# Shaping a minibinder for a histidine phosphatase family protein

The target is a histidine phosphatase family protein from Actinomycetota.

Target sequence: MKTLYLLRHAKAVQAIKHAWDPADDRNRPLTPSGIGDACEVGAWFARKEIRPGLALVSDATRTLETWHHLRATSQMDVPMRTMPELYLATTEQIIGLIQQVGESFTSLLIIGHNPGLAELAGAELSTSGMASAHFDGRWAECAPALAEWKIRRFR

Starting binder: SEESEEERLERELRRELRILIKYSKNDPDFQNIVSEFFGGKPVDLSNPEELAKQFDVDDMIYIIRGG

The predicted pose of the binder on its target:
């Protein structure tokens, strides 16, 4: 059995129309409330004693800061890959990345963006929202529609 | 005839925007982003297909990057 965790980044400084150069979107940082929410995600991982086998994190500042804060508060020490390919990735692109994960990993954390994450989960996914699913099979056989997602919000 | 690269990009962006609207309609931050294009007024998000047609390419990129 494999477990997949999808985490949308915590609340970031909002791009005000034309206030951020499109090339600078990658660099929007978390807000103070977003930092607090990322810490709460980490506290939840610690309370549940959940340690993903691998974390794949988009290379945007807001996703990397989400990872930084949740890792610090969970005290998890797990392999992490910074993935430019996850930046605003479509659902199909996310599935493609999952399909390349080594089969020895039994759980995977992805920190990324909507709409790709929400579409994959088939549900609305707020900032710091998490969708999780269990499935039997290989990562290489991961399909676009996984059933039985559990949605969790953090505040 | 054949779809240009620009036409393909626009079609793909509009598809992504429809998905974003579908999964963000109860998100206050997303509601605020969309309302900026309509004078700060609340916008009906219940029909993603019709709403997505109202944005040009630059506006679609801006909205999608906010996710």
């Amino acid at each position: 059995m494999k477990t997949l965790y999808l985490l949308r980044h915590a609340k970031a400084v909002q791009a005000i129309k034309h206030a951020w150069d499109p090339a600078d979107d990658r660099n929007r940082p978390l807000t103070p409330s977003g930092i607090g929410d990322a810490c709460e995600v980490g506290a939840w991982f610690a309370r549940k004693e959940i340690r993903p086998g691998l974390a794949l994190v988009s290379d945007a500042t807001r996703t990397l800061e989400t990872w930084h804060h949740l890792r610090a508060t969970s005290q998890m020490d797990v392999p992490m890959r910074t993935m430019p390919e996850l930046y605003l990735a479509t659902t199909e692109q996310i599935i493609g990345l999952i399909q390349q994960v080594g089969e020895s990993f039994t759980s995977l954390l992805i920190i990324g963006h909507n709409p790709g994450l929400a579409e994959l989960a088939g549900a609305e996914l707020s900032t710091s929202g998490m969708a999780s699913a269990h499935f039997d099979g290989r990562w290489a056989e991961c399909a676009p529609a996984l059933a039985e997602w559990k949605i969790r919000r953090f505040r | 005839s054949e779809e240009s690269e620009e036409e393909r990009l626009e079609r793909e962006l509009r598809r992504e925007l429809r998905i974003l609207i579908k999964y963000s309609k109860n998100d206050p931050d997303f509601q605020n982003i969309v309302s900026e294009f309509f004078g700060g007024k609340p916008v009906d998000l219940s029909n993603p297909e019709e709403l997505a047609k109202q944005f040009d390419v630059d506006d679609m990129i801006y909205i999608i990057r906010g996710g």

Every structure and binding verdict here comes from computation rather than experiment.

## Step 1: p.Tyr23Leu

Does p.Tyr23Leu, in helix 1, reduce the binder's hold on the target?

Result: Yes, the predicted hold is greatly reduced. Binder Tyr23 rests against target Ala118, Glu119, Gly122 and Ala123, whereas the leucine variant cannot be placed reliably. Leucine probably cannot cover this patch as a broad aromatic ring does.

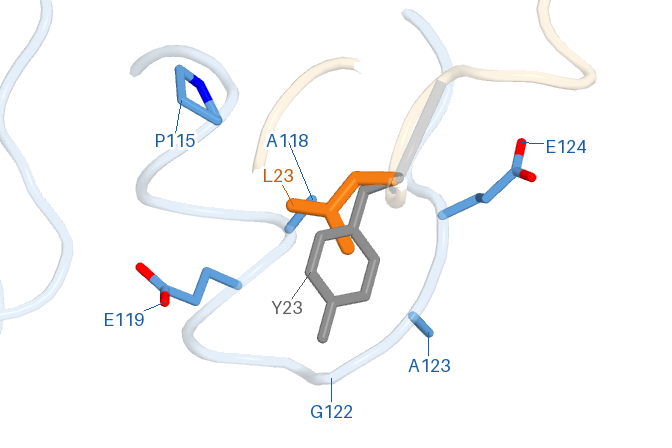
Here p.Tyr23Leu is overlaid on the earlier pose, with the old side chain gray, the new one orange, and target residues, including Ala118 and Glu119, blue. The close-ups each come from a single predicted structure, whose polar contacts are dashed; the discussion ignores those that don't recur across predictions.

## Step 2: p.Tyr23Leu and p.Arg65Tyr

Would you expect p.Tyr23Leu with p.Arg65Tyr, in helix 4, to loosen the hold?

Result: Yes, the modelled hold loosens sharply. Binder Arg65 originally meets target Asp25 and Leu88, but this variant has no dependable placement. Since p.Tyr23Leu alone does similar damage, we learn little about position 65.

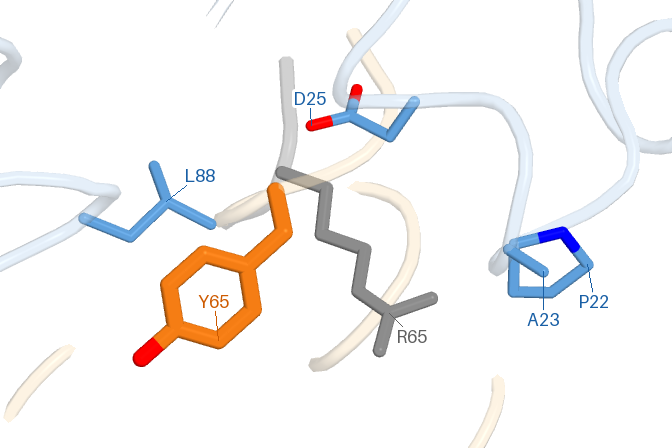
The p.Arg65Tyr edit is overlaid on the earlier pose near target Asp25 and Leu88.

## Step 3: p.Asp58Lys and p.Gly66Gln

Claim: p.Asp58Lys with p.Gly66Gln, both in helix 4, beats the running best. Agree or disagree?

Result: Agree, predicted binding is far better, and both edits carry forward. Binder Lys58 grazes target Trp20, where aspartate had no steady partner. Binder Gln66 keeps glycine's light contact with target Arg28 and also brushes Arg8, Gln14 and Ala15. The backbones of binder Lys25 and Gly67 gain hydrogen bonds to target Glu124 and Asn114, respectively. These may explain the gain, but neither edit can be credited alone.

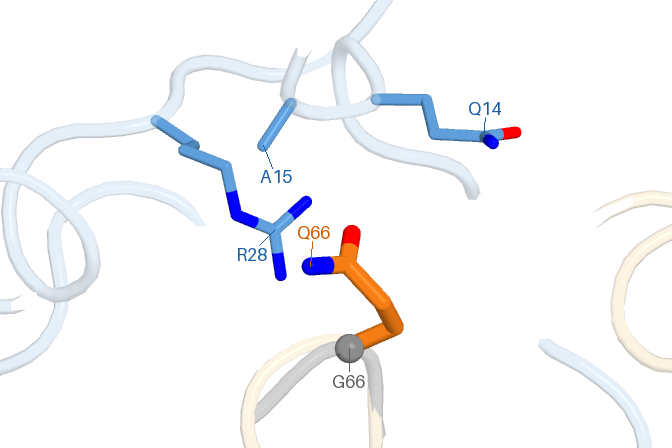
The p.Gly66Gln edit appears with target Gln14, Ala15 and Arg28.

## Step 4: p.Lys25Asn

Does the loop edit p.Lys25Asn leave affinity intact?

Result: Yes, predicted affinity is about the same, and the binder keeps Lys25. Either residue hydrogen-bonds to target Glu124 through its backbone, which may make the side chain secondary.

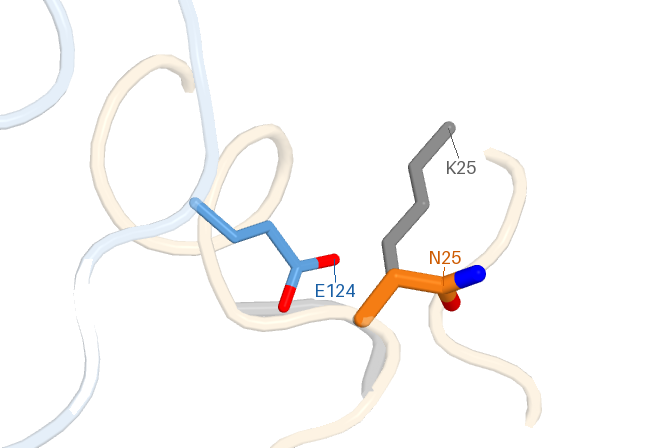
The p.Lys25Asn edit appears beside target Glu124.

## Step 5: p.Asp27Gly

May I ask whether p.Asp27Gly, in the same loop, reduces the hold?

Result: Yes, the computed hold falls steeply. Binder Asp27 forms a salt bridge with target Arg8, while glycine merely skims target Glu124. Binder Lys25 also loses its backbone hydrogen bond. Removing the charge pair and making the loop more flexible may both contribute.

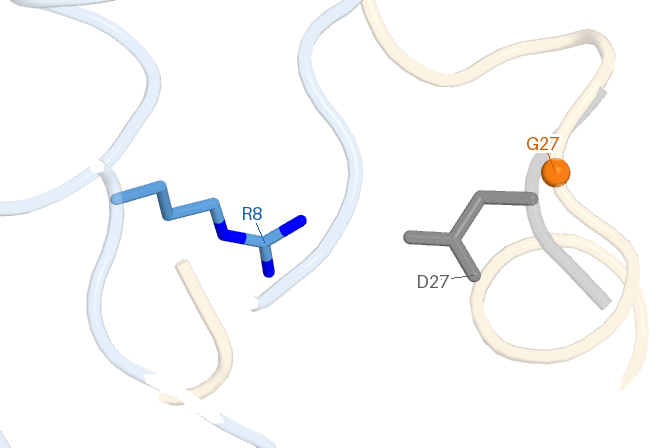
The p.Asp27Gly edit is shown with target Arg8.

## Step 6: p.Glu16Ala and p.Ile19Tyr

Would you expect p.Glu16Ala with p.Ile19Tyr, both in helix 1, to loosen the grip?

Result: Yes, the predicted grip loosens. Binder position 16 loses a faint contact with target Thr90, while position 19 still lies against target Pro115 and Glu119. Binder Gly67 loses its backbone hydrogen bond to target His9. The contacts do not reveal which edit is responsible.

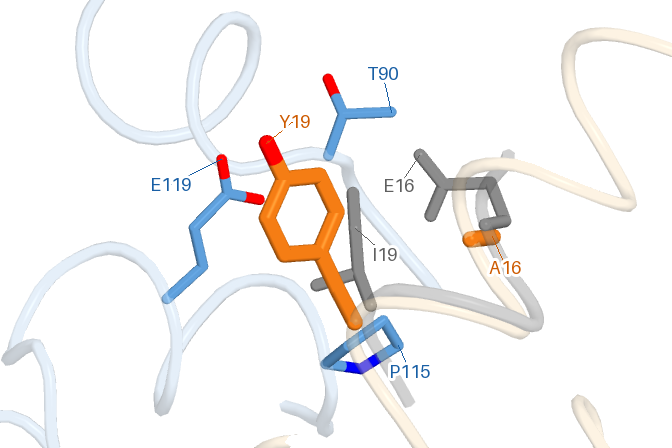
Both p.Ile19Tyr and p.Glu16Ala appear with target Thr90, Pro115 and Glu119.

## Step 7: p.Ile64Leu

Claim: p.Ile64Leu, in helix 4, improves on the running best. Agree or disagree?

Result: Agree, it is predicted to bind better and becomes the running best. Binder Leu64 retains isoleucine's light contact with target Leu88 and also reaches Pro115. Its different branching may suit these nonpolar neighbours. That explanation is tentative, since the binder loses contacts with target Trp20 and His9 elsewhere.

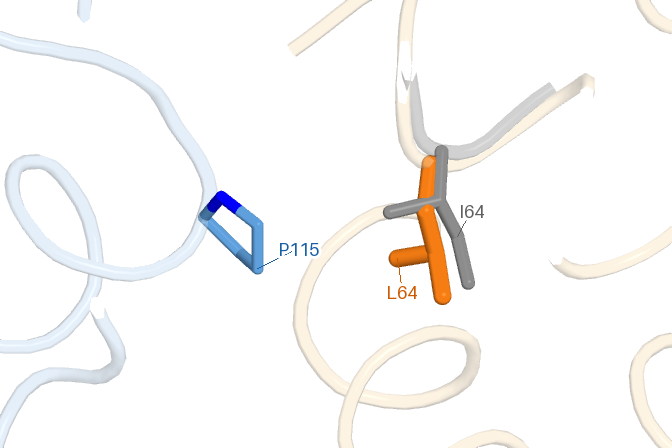
The p.Ile64Leu edit appears beside target Pro115.

## Step 8: p.Phe37Gln and p.Arg65Lys

Does p.Phe37Gln, in helix 2, together with p.Arg65Lys leave affinity intact?

Result: Yes, computed affinity hardly changes, and neither edit is kept. Binder Gln37 meets target Lys17 as phenylalanine does, adding a hydrogen bond. Binder Lys65 retains contacts with target Asp25 and Arg28 and adds others, including hydrogen bonds to Arg62 and Tyr87. Extra contacts need not make a better design.

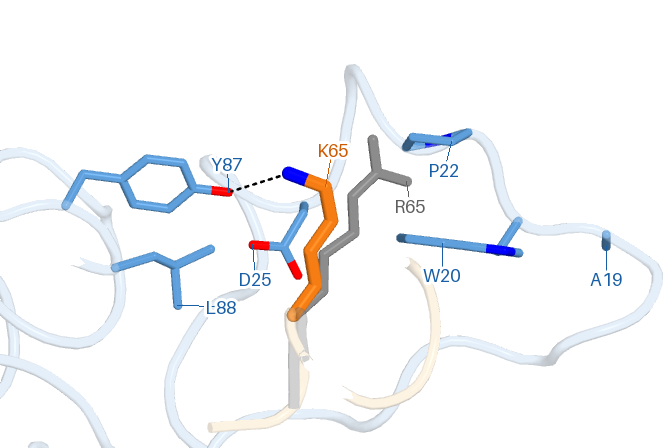
The p.Arg65Lys edit appears among target Trp20, Pro22, Asp25, Tyr87 and Leu88.

## Step 9: p.Ile61Gln

Does p.Ile61Gln, in helix 4, reduce how well the binder holds on?

Result: No, the predicted hold is essentially unaffected, and the running best stands. Binder Ile61 has no lasting target contact, and glutamine only brushes target Trp20, perhaps too lightly to matter.

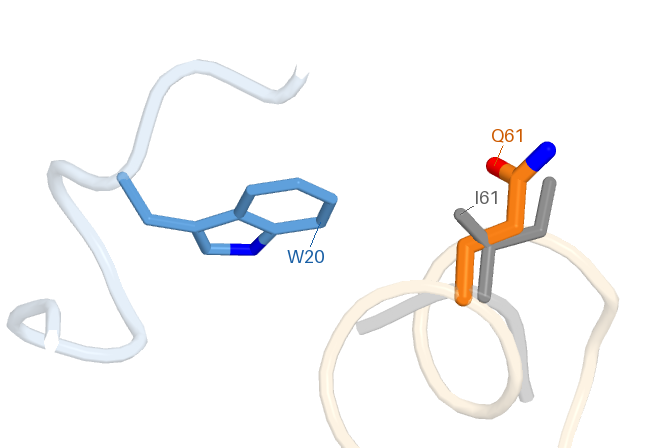
The p.Ile61Gln edit is shown with target Trp20.

## Step 10: p.Tyr23Asp

Would you expect p.Tyr23Asp to loosen the hold?

Result: Yes, the modelled hold is far looser. No trustworthy bound arrangement emerges. Short, negatively charged aspartate probably forfeits the ring's packing against target Ala118, Gly122 and Ala123, and may repel target Glu119.

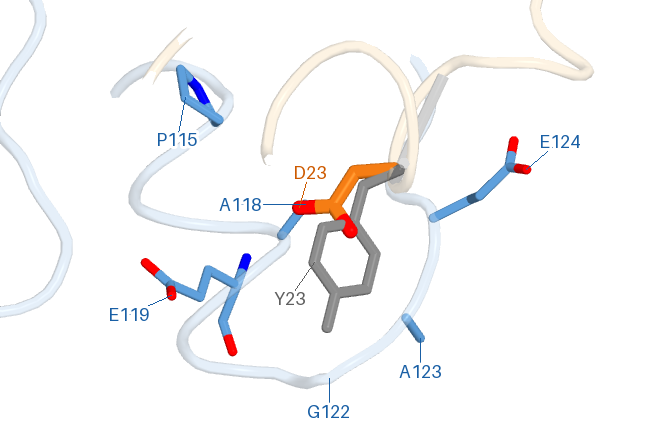
The p.Tyr23Asp edit is overlaid on the earlier pose near target Ala118, Glu119, Gly122 and Ala123.

## Step 11: p.Leu20Lys

Claim: p.Leu20Lys, in helix 1, outdoes the running best. Agree or disagree?

Result: Disagree; predicted binding is worse. Binder Leu20 nestles against target Asn114 and Pro115, but lysine keeps only Pro115. Binder Gln66 also loses its backbone hydrogen bond to target Arg8. This spot seems to prefer a branched nonpolar side chain to a flexible charged one.

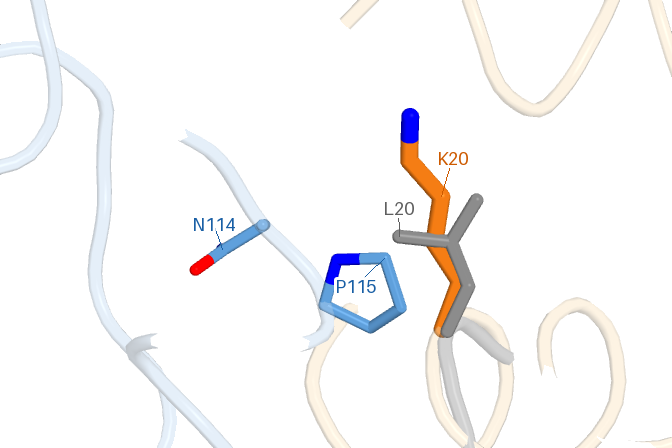
The p.Leu20Lys edit appears beside target Asn114 and Pro115.

## Step 12: p.Asp27Glu and p.Gly67Tyr

Does p.Asp27Glu with p.Gly67Tyr, at the binder's C-terminus, leave affinity intact?

Result: No, predicted affinity drops sharply. Binder Glu27 preserves the salt bridge to target Arg8. Binder Tyr67 leans on target Arg8 and Asn114, but trades glycine's backbone hydrogen bonds to them for bonds to His9 and His113. The ring may displace the terminus, though the longer glutamate could also disturb its own loop.

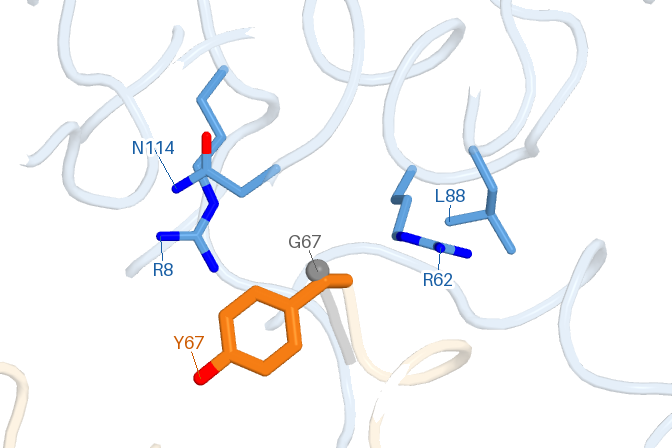
The p.Gly67Tyr edit appears among target Arg8, Arg62, Leu88 and Asn114.

## Step 13: p.Ser24Ala and p.Gly67Ala

Do the loop edits p.Ser24Ala and p.Gly67Ala reduce the hold?

Result: Yes, the computed hold is much reduced. Binder position 24 skims target Glu124 either way. Binder Ala67 hydrogen-bonds to target His9 through its backbone, giving up glycine's bonds to Arg8 and Asn114. Even a methyl group may crowd the terminus, although neither edit is tested alone.

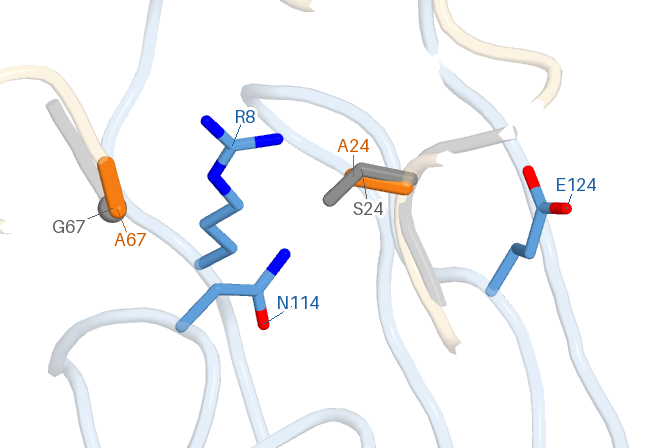
Both p.Gly67Ala and p.Ser24Ala appear with target Arg8, Asn114 and Glu124.

## Step 14: p.Ile19Ser and p.Tyr23His

Would you expect p.Ile19Ser with p.Tyr23His to loosen the grip?

Result: Yes, the predicted grip loosens greatly. Binder Ile19 normally covers target Pro115 and Glu119 beside the tyrosine's patch, but this variant cannot be positioned with any certainty. Smaller, more polar side chains probably erode that packing, with each edit's share unknown.

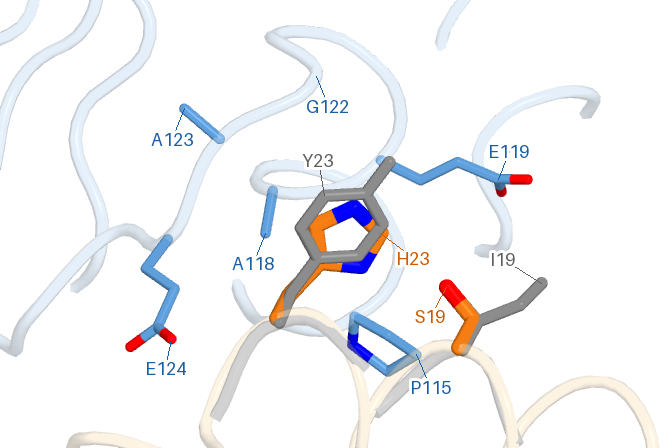
Both p.Tyr23His and p.Ile19Ser are overlaid on the earlier pose near target Pro115, Ala118 and Glu119.

## Step 15: p.Ile61Gln and p.Arg65Ala

Claim: p.Ile61Gln with p.Arg65Ala beats the running best. Agree or disagree?

Result: Agree, modelled binding improves, and both edits carry forward. Binder Gln61 and Ala65 both settle against target Trp20. Binder position 65 gives up target Asp25, keeps its backbone hydrogen bond to Arg28 and adds one to Arg62. Because p.Ile61Gln alone changes little, the gain appears to need p.Arg65Ala, alone or in partnership. Removing the long arginine may let helix 4 sit more snugly.

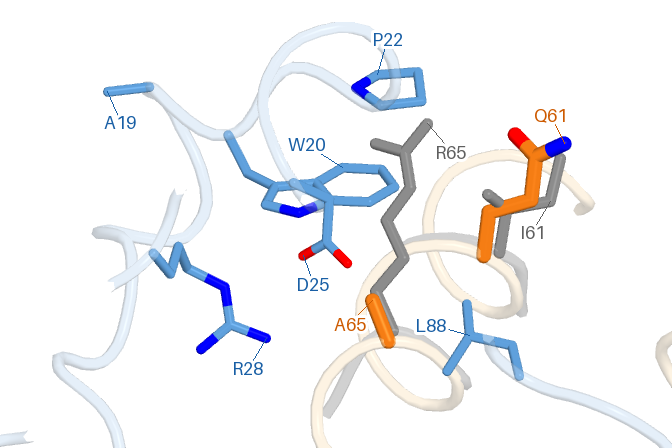
Both p.Arg65Ala and p.Ile61Gln appear with target Trp20, Asp25 and Arg28.

## Step 16: p.Tyr62Asp

Does p.Tyr62Asp, in helix 4, leave affinity intact?

Result: No, predicted affinity drops, so the tyrosine stays. Binder Tyr62 hydrogen-bonds to the backbone of target Ala15 and lies against Lys17 and Trp20. Aspartate only grazes target Lys17, His18 and Trp20, probably lacking the reach and surface to replace the ring.

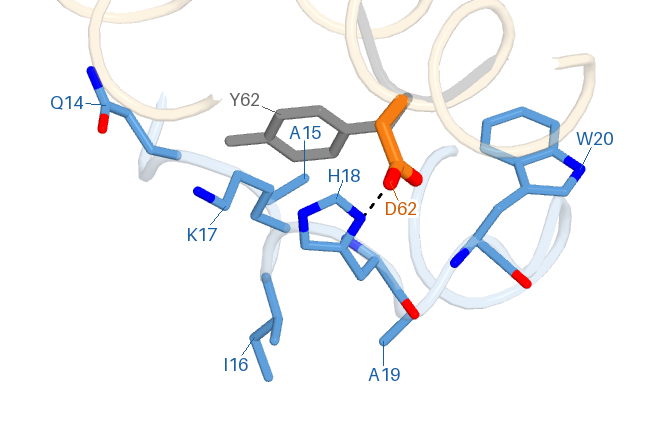
The p.Tyr62Asp edit appears among target Ala15, Lys17, His18 and Trp20.

## What this target wants

The overall best design comes from step 15 and is predicted to bind far better than the start. It carries p.Asp58Lys, p.Ile61Gln, p.Ile64Leu, p.Arg65Ala and p.Gly66Gln.

Final binder: SEESEEERLERELRRELRILIKYSKNDPDFQNIVSEFFGGKPVDLSNPEELAKQFDVKDMQYILAQG

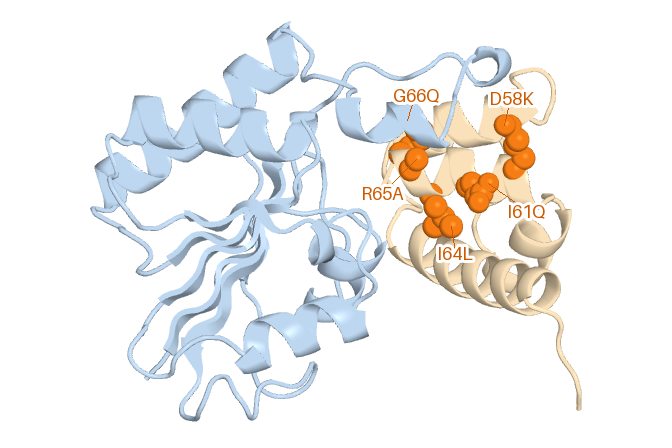
The final complex shows the target in pale blue and the binder in pale orange, with side chains that differ from the start as orange spheres.

In binder helix 1, the predictions favor Tyr23 over the target patch around Ala118 and Glu119, with nonpolar Leu20 and probably Ile19 against target Pro115. In the following loop, they favor acidic Asp27 opposite target Arg8.

In binder helix 4, they favor aromatic Tyr62 and small Ala65, accompanied by Gln61, around target Trp20. They also favor binder Leu64 against target Pro115, and binder Lys58 and Gln66 as a pair. Glycine looks safest at binder position 67, where the backbone bonds to target Arg8 and Asn114.

The predictions argue against removing the binder's rings at 23 or 62, placing lysine at 20, or losing the acid at 27. Less certainly, they argue against adding a side chain at 67.